Changes to an antibody Fv against a DUF3757 protein

The target is a DUF3757 domain-containing protein from the Telluria group.

Target sequence: MKLLPPTLCAATMALFQSMAGAAAVVPECPKSIQEKSIQILDAPSSWAAFVGSPLYLHGAAPMSGPPEQLGELADFKQKRGKNTWTSTYQLDGKFPEGKWLACTYGESDQVTLSQRLDDSIQVCTFTYRKGTHVGQNDIAIRCQ

Starting Fv, numbered sequentially along each chain: VH: QVQLQQWGAGLLKPSETLSLTCGVYGESFRIHSWSWVRQPPGKRLEWIGEITPRGRTNYHPSLKSRVTISLDMSKNQFSLNLTSVTAADTAVYFCARQSKFSAGNFDPWGQGTLVTVSS VL: DIQMTQSPSFVSASVGDRVTITCRASQGDGLIIAWYQQKPGKAPKLVIYANDILRSGVPSRFSGSGSGTEFTLTISSLQPEDFATYYCQHPARRTSFGQGTKLEIK

Predicted structure:
């Protein structure tokens, strides 16, 4: 939609201050894909689909272009801490298809969610901690 | 479950070209790297190179002049060619998937193919 | 480049024993290590990733530990099916593998 109504102008002034603070906030991967959010399209005729469990976050990385266009992973360095490990990605090069965050779900990375990152981001650090479910990792993302 | 199955000729003469193929089952080429690794008799595993879904390759510098890794999206296969073989190229050759989203490990591997270069 | 060195090269042990295999990196700090099990005539199989995380389906008698440049794989109560060669790996641009440790059951 291309127009802002006048009532949004007043809310935009307040939201502008809130959005300016939120512009410093780094995106997070959803911790899971709940089973009710998973839809099996075109289930075989006479069969009913049912998804009984969620998928849990396993991995994440930035990419040059999105996964569905076969995006390429950025170069990284990894380091193990006491109860964590980190992957640091340099994003200061040329990204003609945009910089994208990919989050993967399931221990074999069966499902990917992605979103475009701000083009001004130069470096991202992904901090992993073992989660509570099989194959689950908790992932904190810090970009600057 | 992703499974890798490999095939190709196992006995070569010096100067011939080694050619191996790895079929990938249970996953399309999308977001991982796909590698070839070899193990000469009694020696450690040696990484040969990798290919990404877009066809970008990285090769071990000691083999770069002789190695080609290629990808066939329609057949869901990737292959290894190593030219001008010598007895030093005798090894068990493995294909493997490398995850670069979490810890960079190889999982799974193909079953391995012994390639012997005769004297 | 980082070289991985394993010790011992060879272990002979009895069922029920505790076995420890060591992997040492030539340099680096805070390295990430994976451990693989390879049985004769078969492909390596991932056992441990990120130093101490078991791959699903791996028995809990396997554990990993270590930091800095020294890492260990431990089998707390050896079973007959654990006879294999074990490799450590540092996943990097040009990944490097240890030379392996062959574990024989007495």

All structures and effects on binding described here are computed, not measured.

1. What does VH F101→Y do in CDR-H3? It is predicted to bind much worse than the starting design. Phenylalanine lies against the target's G59, A60, A61, L73, A102 and T104. Tyrosine keeps the backbone hydrogen bonds to target A60 and Y128 and adds a bond to E72, but leaves L73 and A102, while VH T52 loses its hold on E72. The added hydroxyl seems to suit this largely nonpolar site poorly.

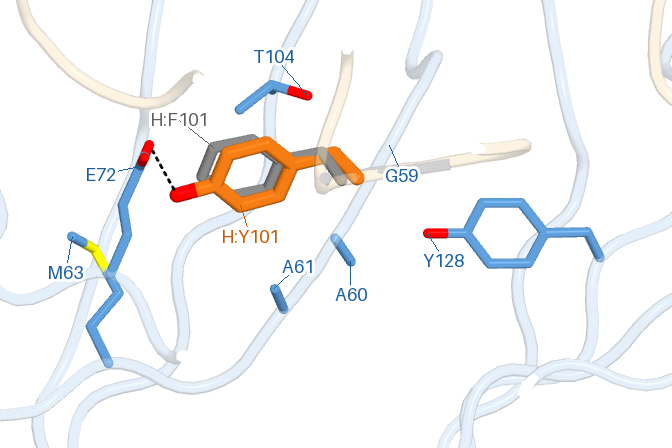
VH F101→Y, with the old side chain in gray, the new one in orange, and target G59, A60, A61, M63, E72, T104 and Y128 in blue. Only one of the repeated predictions is pictured each time, with dashes for its possible hydrogen bonds; the text goes by what most predictions agree on, which may be fewer bonds.

2. How does the pair VH R97→Y/VL S56→Y fare? It scores below the starting design. In CDR-H3, arginine only grazes target S108, and tyrosine finds no lasting partner. In CDR-L2, the other tyrosine keeps serine's backbone bond to target E107 but trades the side-chain hydrogen bond for packing on V134. Either change could be responsible.

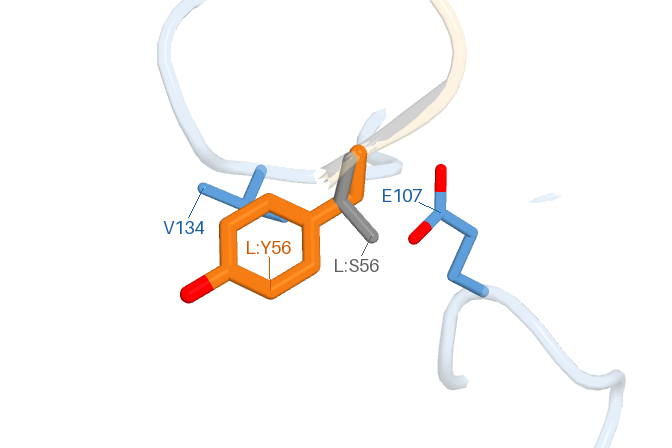
VL S56→Y beside target E107 and V134.

3. What follows from VH Q98→L in CDR-H3? It comes out ahead of the starting design in the prediction and becomes the current lead. Neither glutamine nor leucine touches the target consistently, so contacts do not explain the gain. An effect on the loop's shape is one possibility.

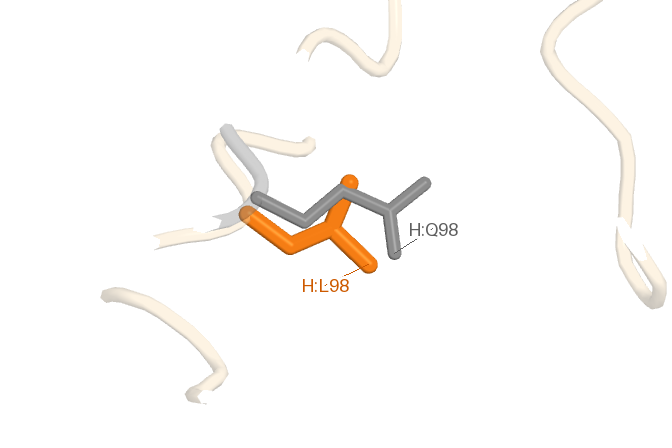
VH Q98→L, with no target residue near enough to be drawn.

4. How does VH H32→W in CDR-H1 compare with the current lead? It is expected to reduce affinity sharply. Histidine both rests against target D109 and hydrogen bonds to it. Tryptophan retains only the packing, and VH S99 loses its bond to D109 as well. The larger ring probably disturbs the polar contacts around this carboxylate.

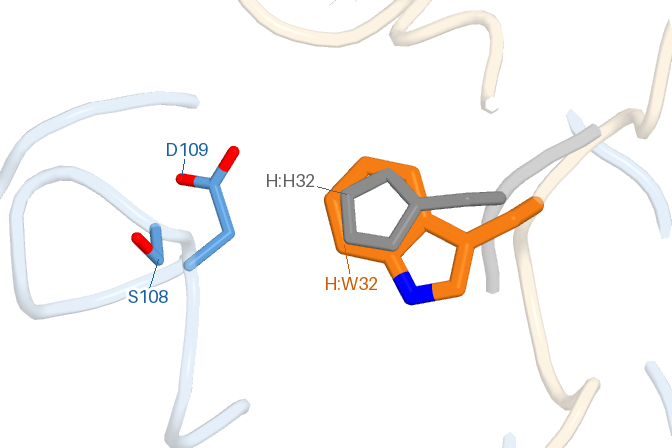
VH H32→W beside target S108 and D109.

5. What happens with VH S99→R in CDR-H3? The design falls far behind the current lead in the prediction. Serine's hydrogen bond to target D109 gives way to a salt bridge, plus bonds to H58 and the E107 backbone. Elsewhere, contacts shift: VH I31 moves from target P67 to M63, and VH R54 loses its bond to L70 and its packing on E72. Fitting in the long side chain may cost more than its new bonds return.

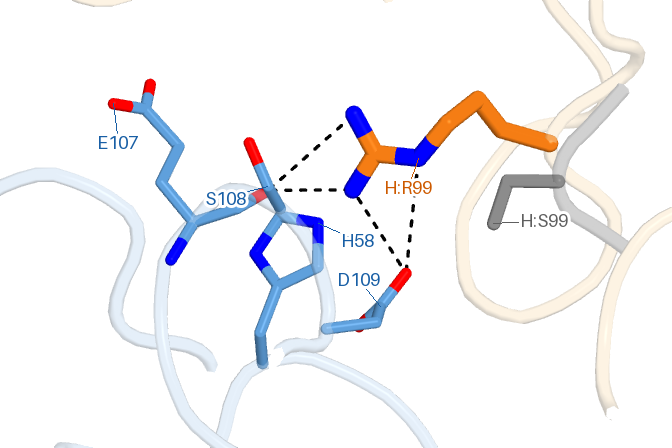
VH S99→R among target H58, E107, S108 and D109.

6. What is the effect of VL I53→V in CDR-L2? Predicted binding is about the same, and the current lead keeps isoleucine. Both residues sit against target W85 and K130, which suggests that the smaller branched side chain is enough to cover this surface.

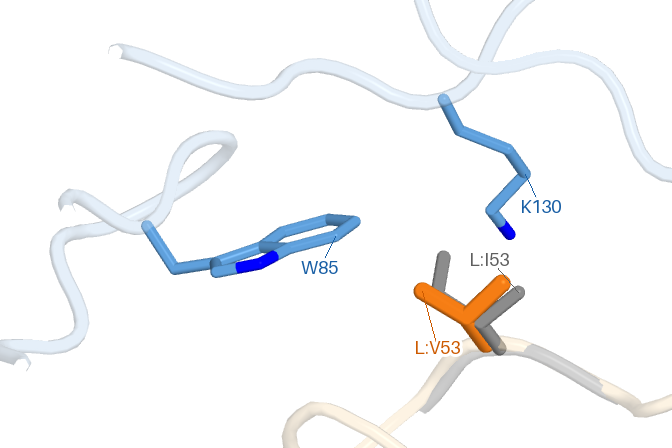
VL I53→V beside target W85 and K130.

7. How does VH R54→H fare in CDR-H2? It is predicted to bind worse than the current lead. Histidine preserves the packing on target L70 and E72 and the bond to the L70 backbone, but gives up arginine's bond to the Q69 backbone and its salt bridge with E97. Arginine's reach and positive charge both appear useful here.

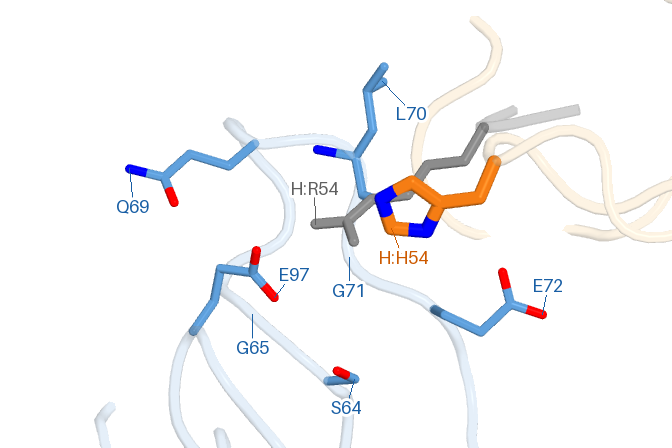
VH R54→H with nearby target residues, including Q69, L70, E72 and E97.

8. What does VH S99→Y do in CDR-H3? It scores far below the current lead. Serine hydrogen bonds to target D109, whereas the tyrosine variant cannot be placed reliably, so its contacts are unknown. Together with the arginine result, this suggests little room for a large side chain.

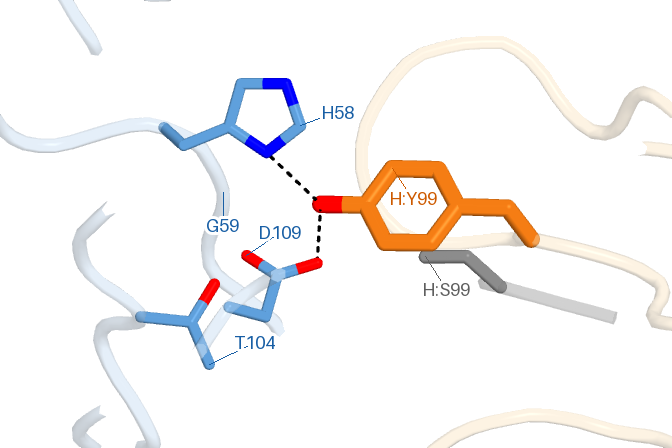
VH S99→Y with target H58, G59, T104 and D109.

9. What follows from VL I32→Q in CDR-L1? Predicted binding is much worse than for the current lead. Isoleucine nestles against target K79, R80 and W85, but the modelled arrangement with glutamine is too uncertain to read. A polar amide may be a poor match for the tryptophan ring and the hydrocarbon stems of lysine and arginine.

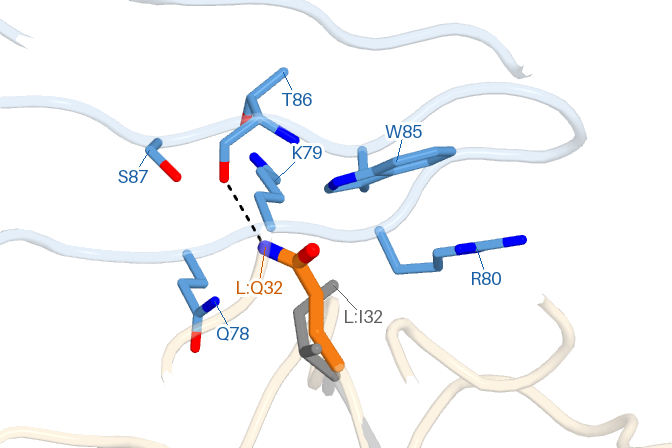
VL I32→Q with nearby target residues, including Q78, K79, R80 and W85.

10. How does VH F101→P in CDR-H3 compare with the current lead? It comes out far behind in the prediction. Of phenylalanine's broad set of contacts, proline retains only packing on target G59 and the backbone bond to Y128. It lacks both the aromatic ring and a backbone NH, which plausibly accounts for the lost packing and the missing bond to target A60.

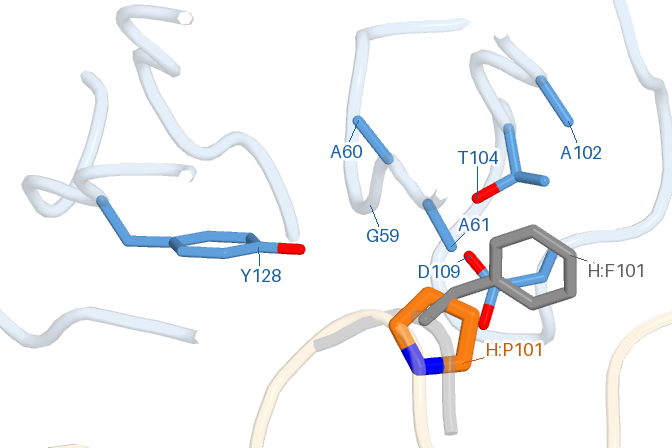
VH F101→P with nearby target residues, including G59, A60, A61 and Y128.

11. What happens with VL R55→H in CDR-L2? The change is expected to reduce affinity relative to the current lead. Arginine lies against target E107 and forms a salt bridge with it. Histidine makes no stable contact, and neighboring VL S56 loses its backbone bond to E107. Either loss might contribute, so this does not show that arginine itself is required.

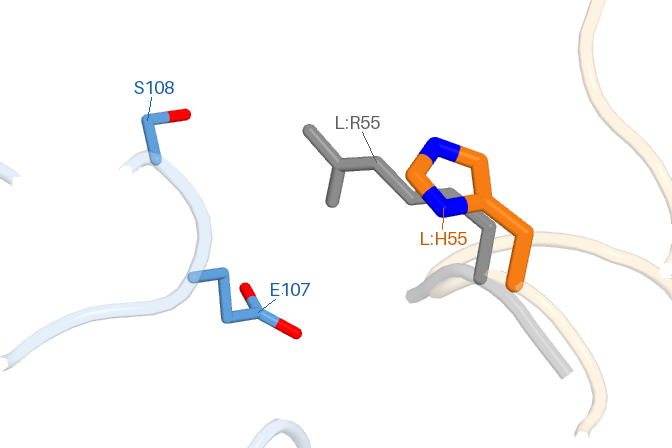
VL R55→H beside target E107 and S108.

12. What is the effect of VH R56→L in CDR-H2? The design scores far below the current lead. Arginine's salt bridge with target E72 disappears, and leucine offers no contact in return. VH T52 also loses its hydrogen bond to E72, and VH R54 its packing there. The arginine likely helps hold a polar network together around this glutamate.

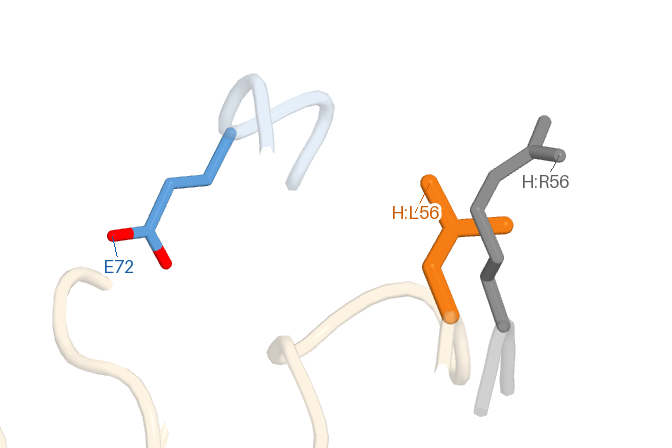
VH R56→L beside target E72.

13. How does VH G104→L fare in CDR-H3? It is predicted to bind better and joins VH Q98→L in the current lead. Glycine scarcely reaches target Q78, while leucine packs against F76 and Q78 and bonds to Q78 through its backbone. Nearby, VH S102 gains contact with target H58, and VH A103 with W85. The added packing apparently outweighs the losses, which include the VH S99 bond to target D109 and a salt bridge from VL R93 to target D75.

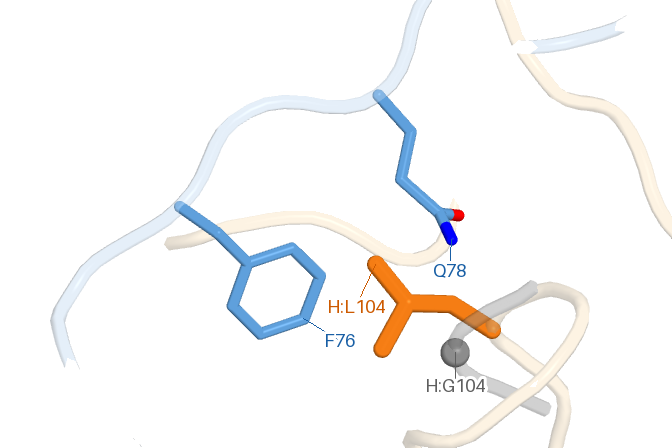
VH G104→L beside target F76 and Q78.

14. What does the pair VH K100→E/VL R55→P do? It is expected to enhance affinity over the current lead, and both changes are kept. In CDR-H3, glutamate retains lysine's contact with target L73 but not with F76. In CDR-L2, proline gives up the salt bridge and only brushes target E107, while VL Y49 loses contacts with H58 and E107. These losses do not explain the gain, and neither change can be credited alone.

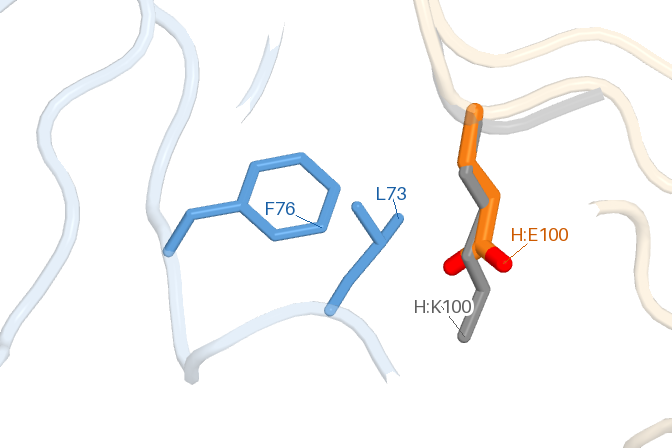
VH K100→E beside target L73 and F76.

The best design overall carries VH Q98→L/VH K100→E/VH G104→L/VL R55→P. It is predicted to bind far better than the starting design, and its interface is modelled with confidence.

Final sequence: VH: QVQLQQWGAGLLKPSETLSLTCGVYGESFRIHSWSWVRQPPGKRLEWIGEITPRGRTNYHPSLKSRVTISLDMSKNQFSLNLTSVTAADTAVYFCARLSEFSALNFDPWGQGTLVTVSS VL: DIQMTQSPSFVSASVGDRVTITCRASQGDGLIIAWYQQKPGKAPKLVIYANDILPSGVPSRFSGSGSGTEFTLTISSLQPEDFATYYCQHPARRTSFGQGTKLEIK

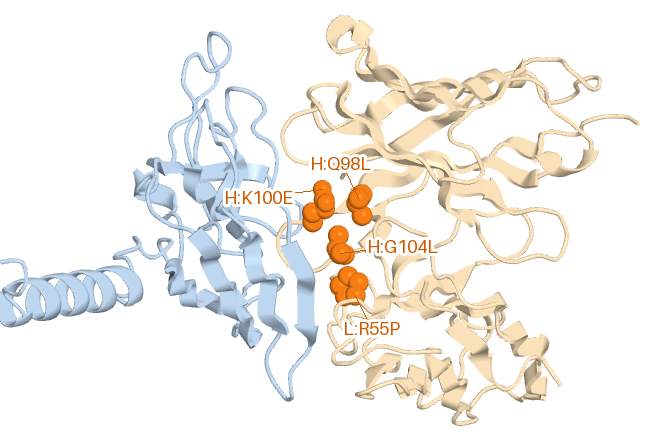
The whole final complex, with the target in pale blue, the binder in pale orange and the side chains that differ from the start as orange spheres.

Against this target, the predictions favor a CDR-H3 that combines nonpolar packing with backbone hydrogen bonds. Phenylalanine at VH 101 covers the target's G59 to A61 strand and L73, and leucine at VH 104 covers F76 and Q78. Leucine is also favored at VH 98, as is VH E100 paired with VL P55, for reasons the contacts leave open.

Around this loop, the predictions favor arginines at VH 54 and VH 56 for the target's acidic E97 and E72, and histidine at VH 32 and a small serine at VH 99 near D109. Target W85 is best met by branched nonpolar side chains: isoleucine at VL 32, and isoleucine or valine at VL 53. The changes predicted to be most worth avoiding are tyrosine or proline at VH 101, much greater bulk at VH 32 or VH 99, a polar amide at VL 32, and loss of the positive charge at VH 56.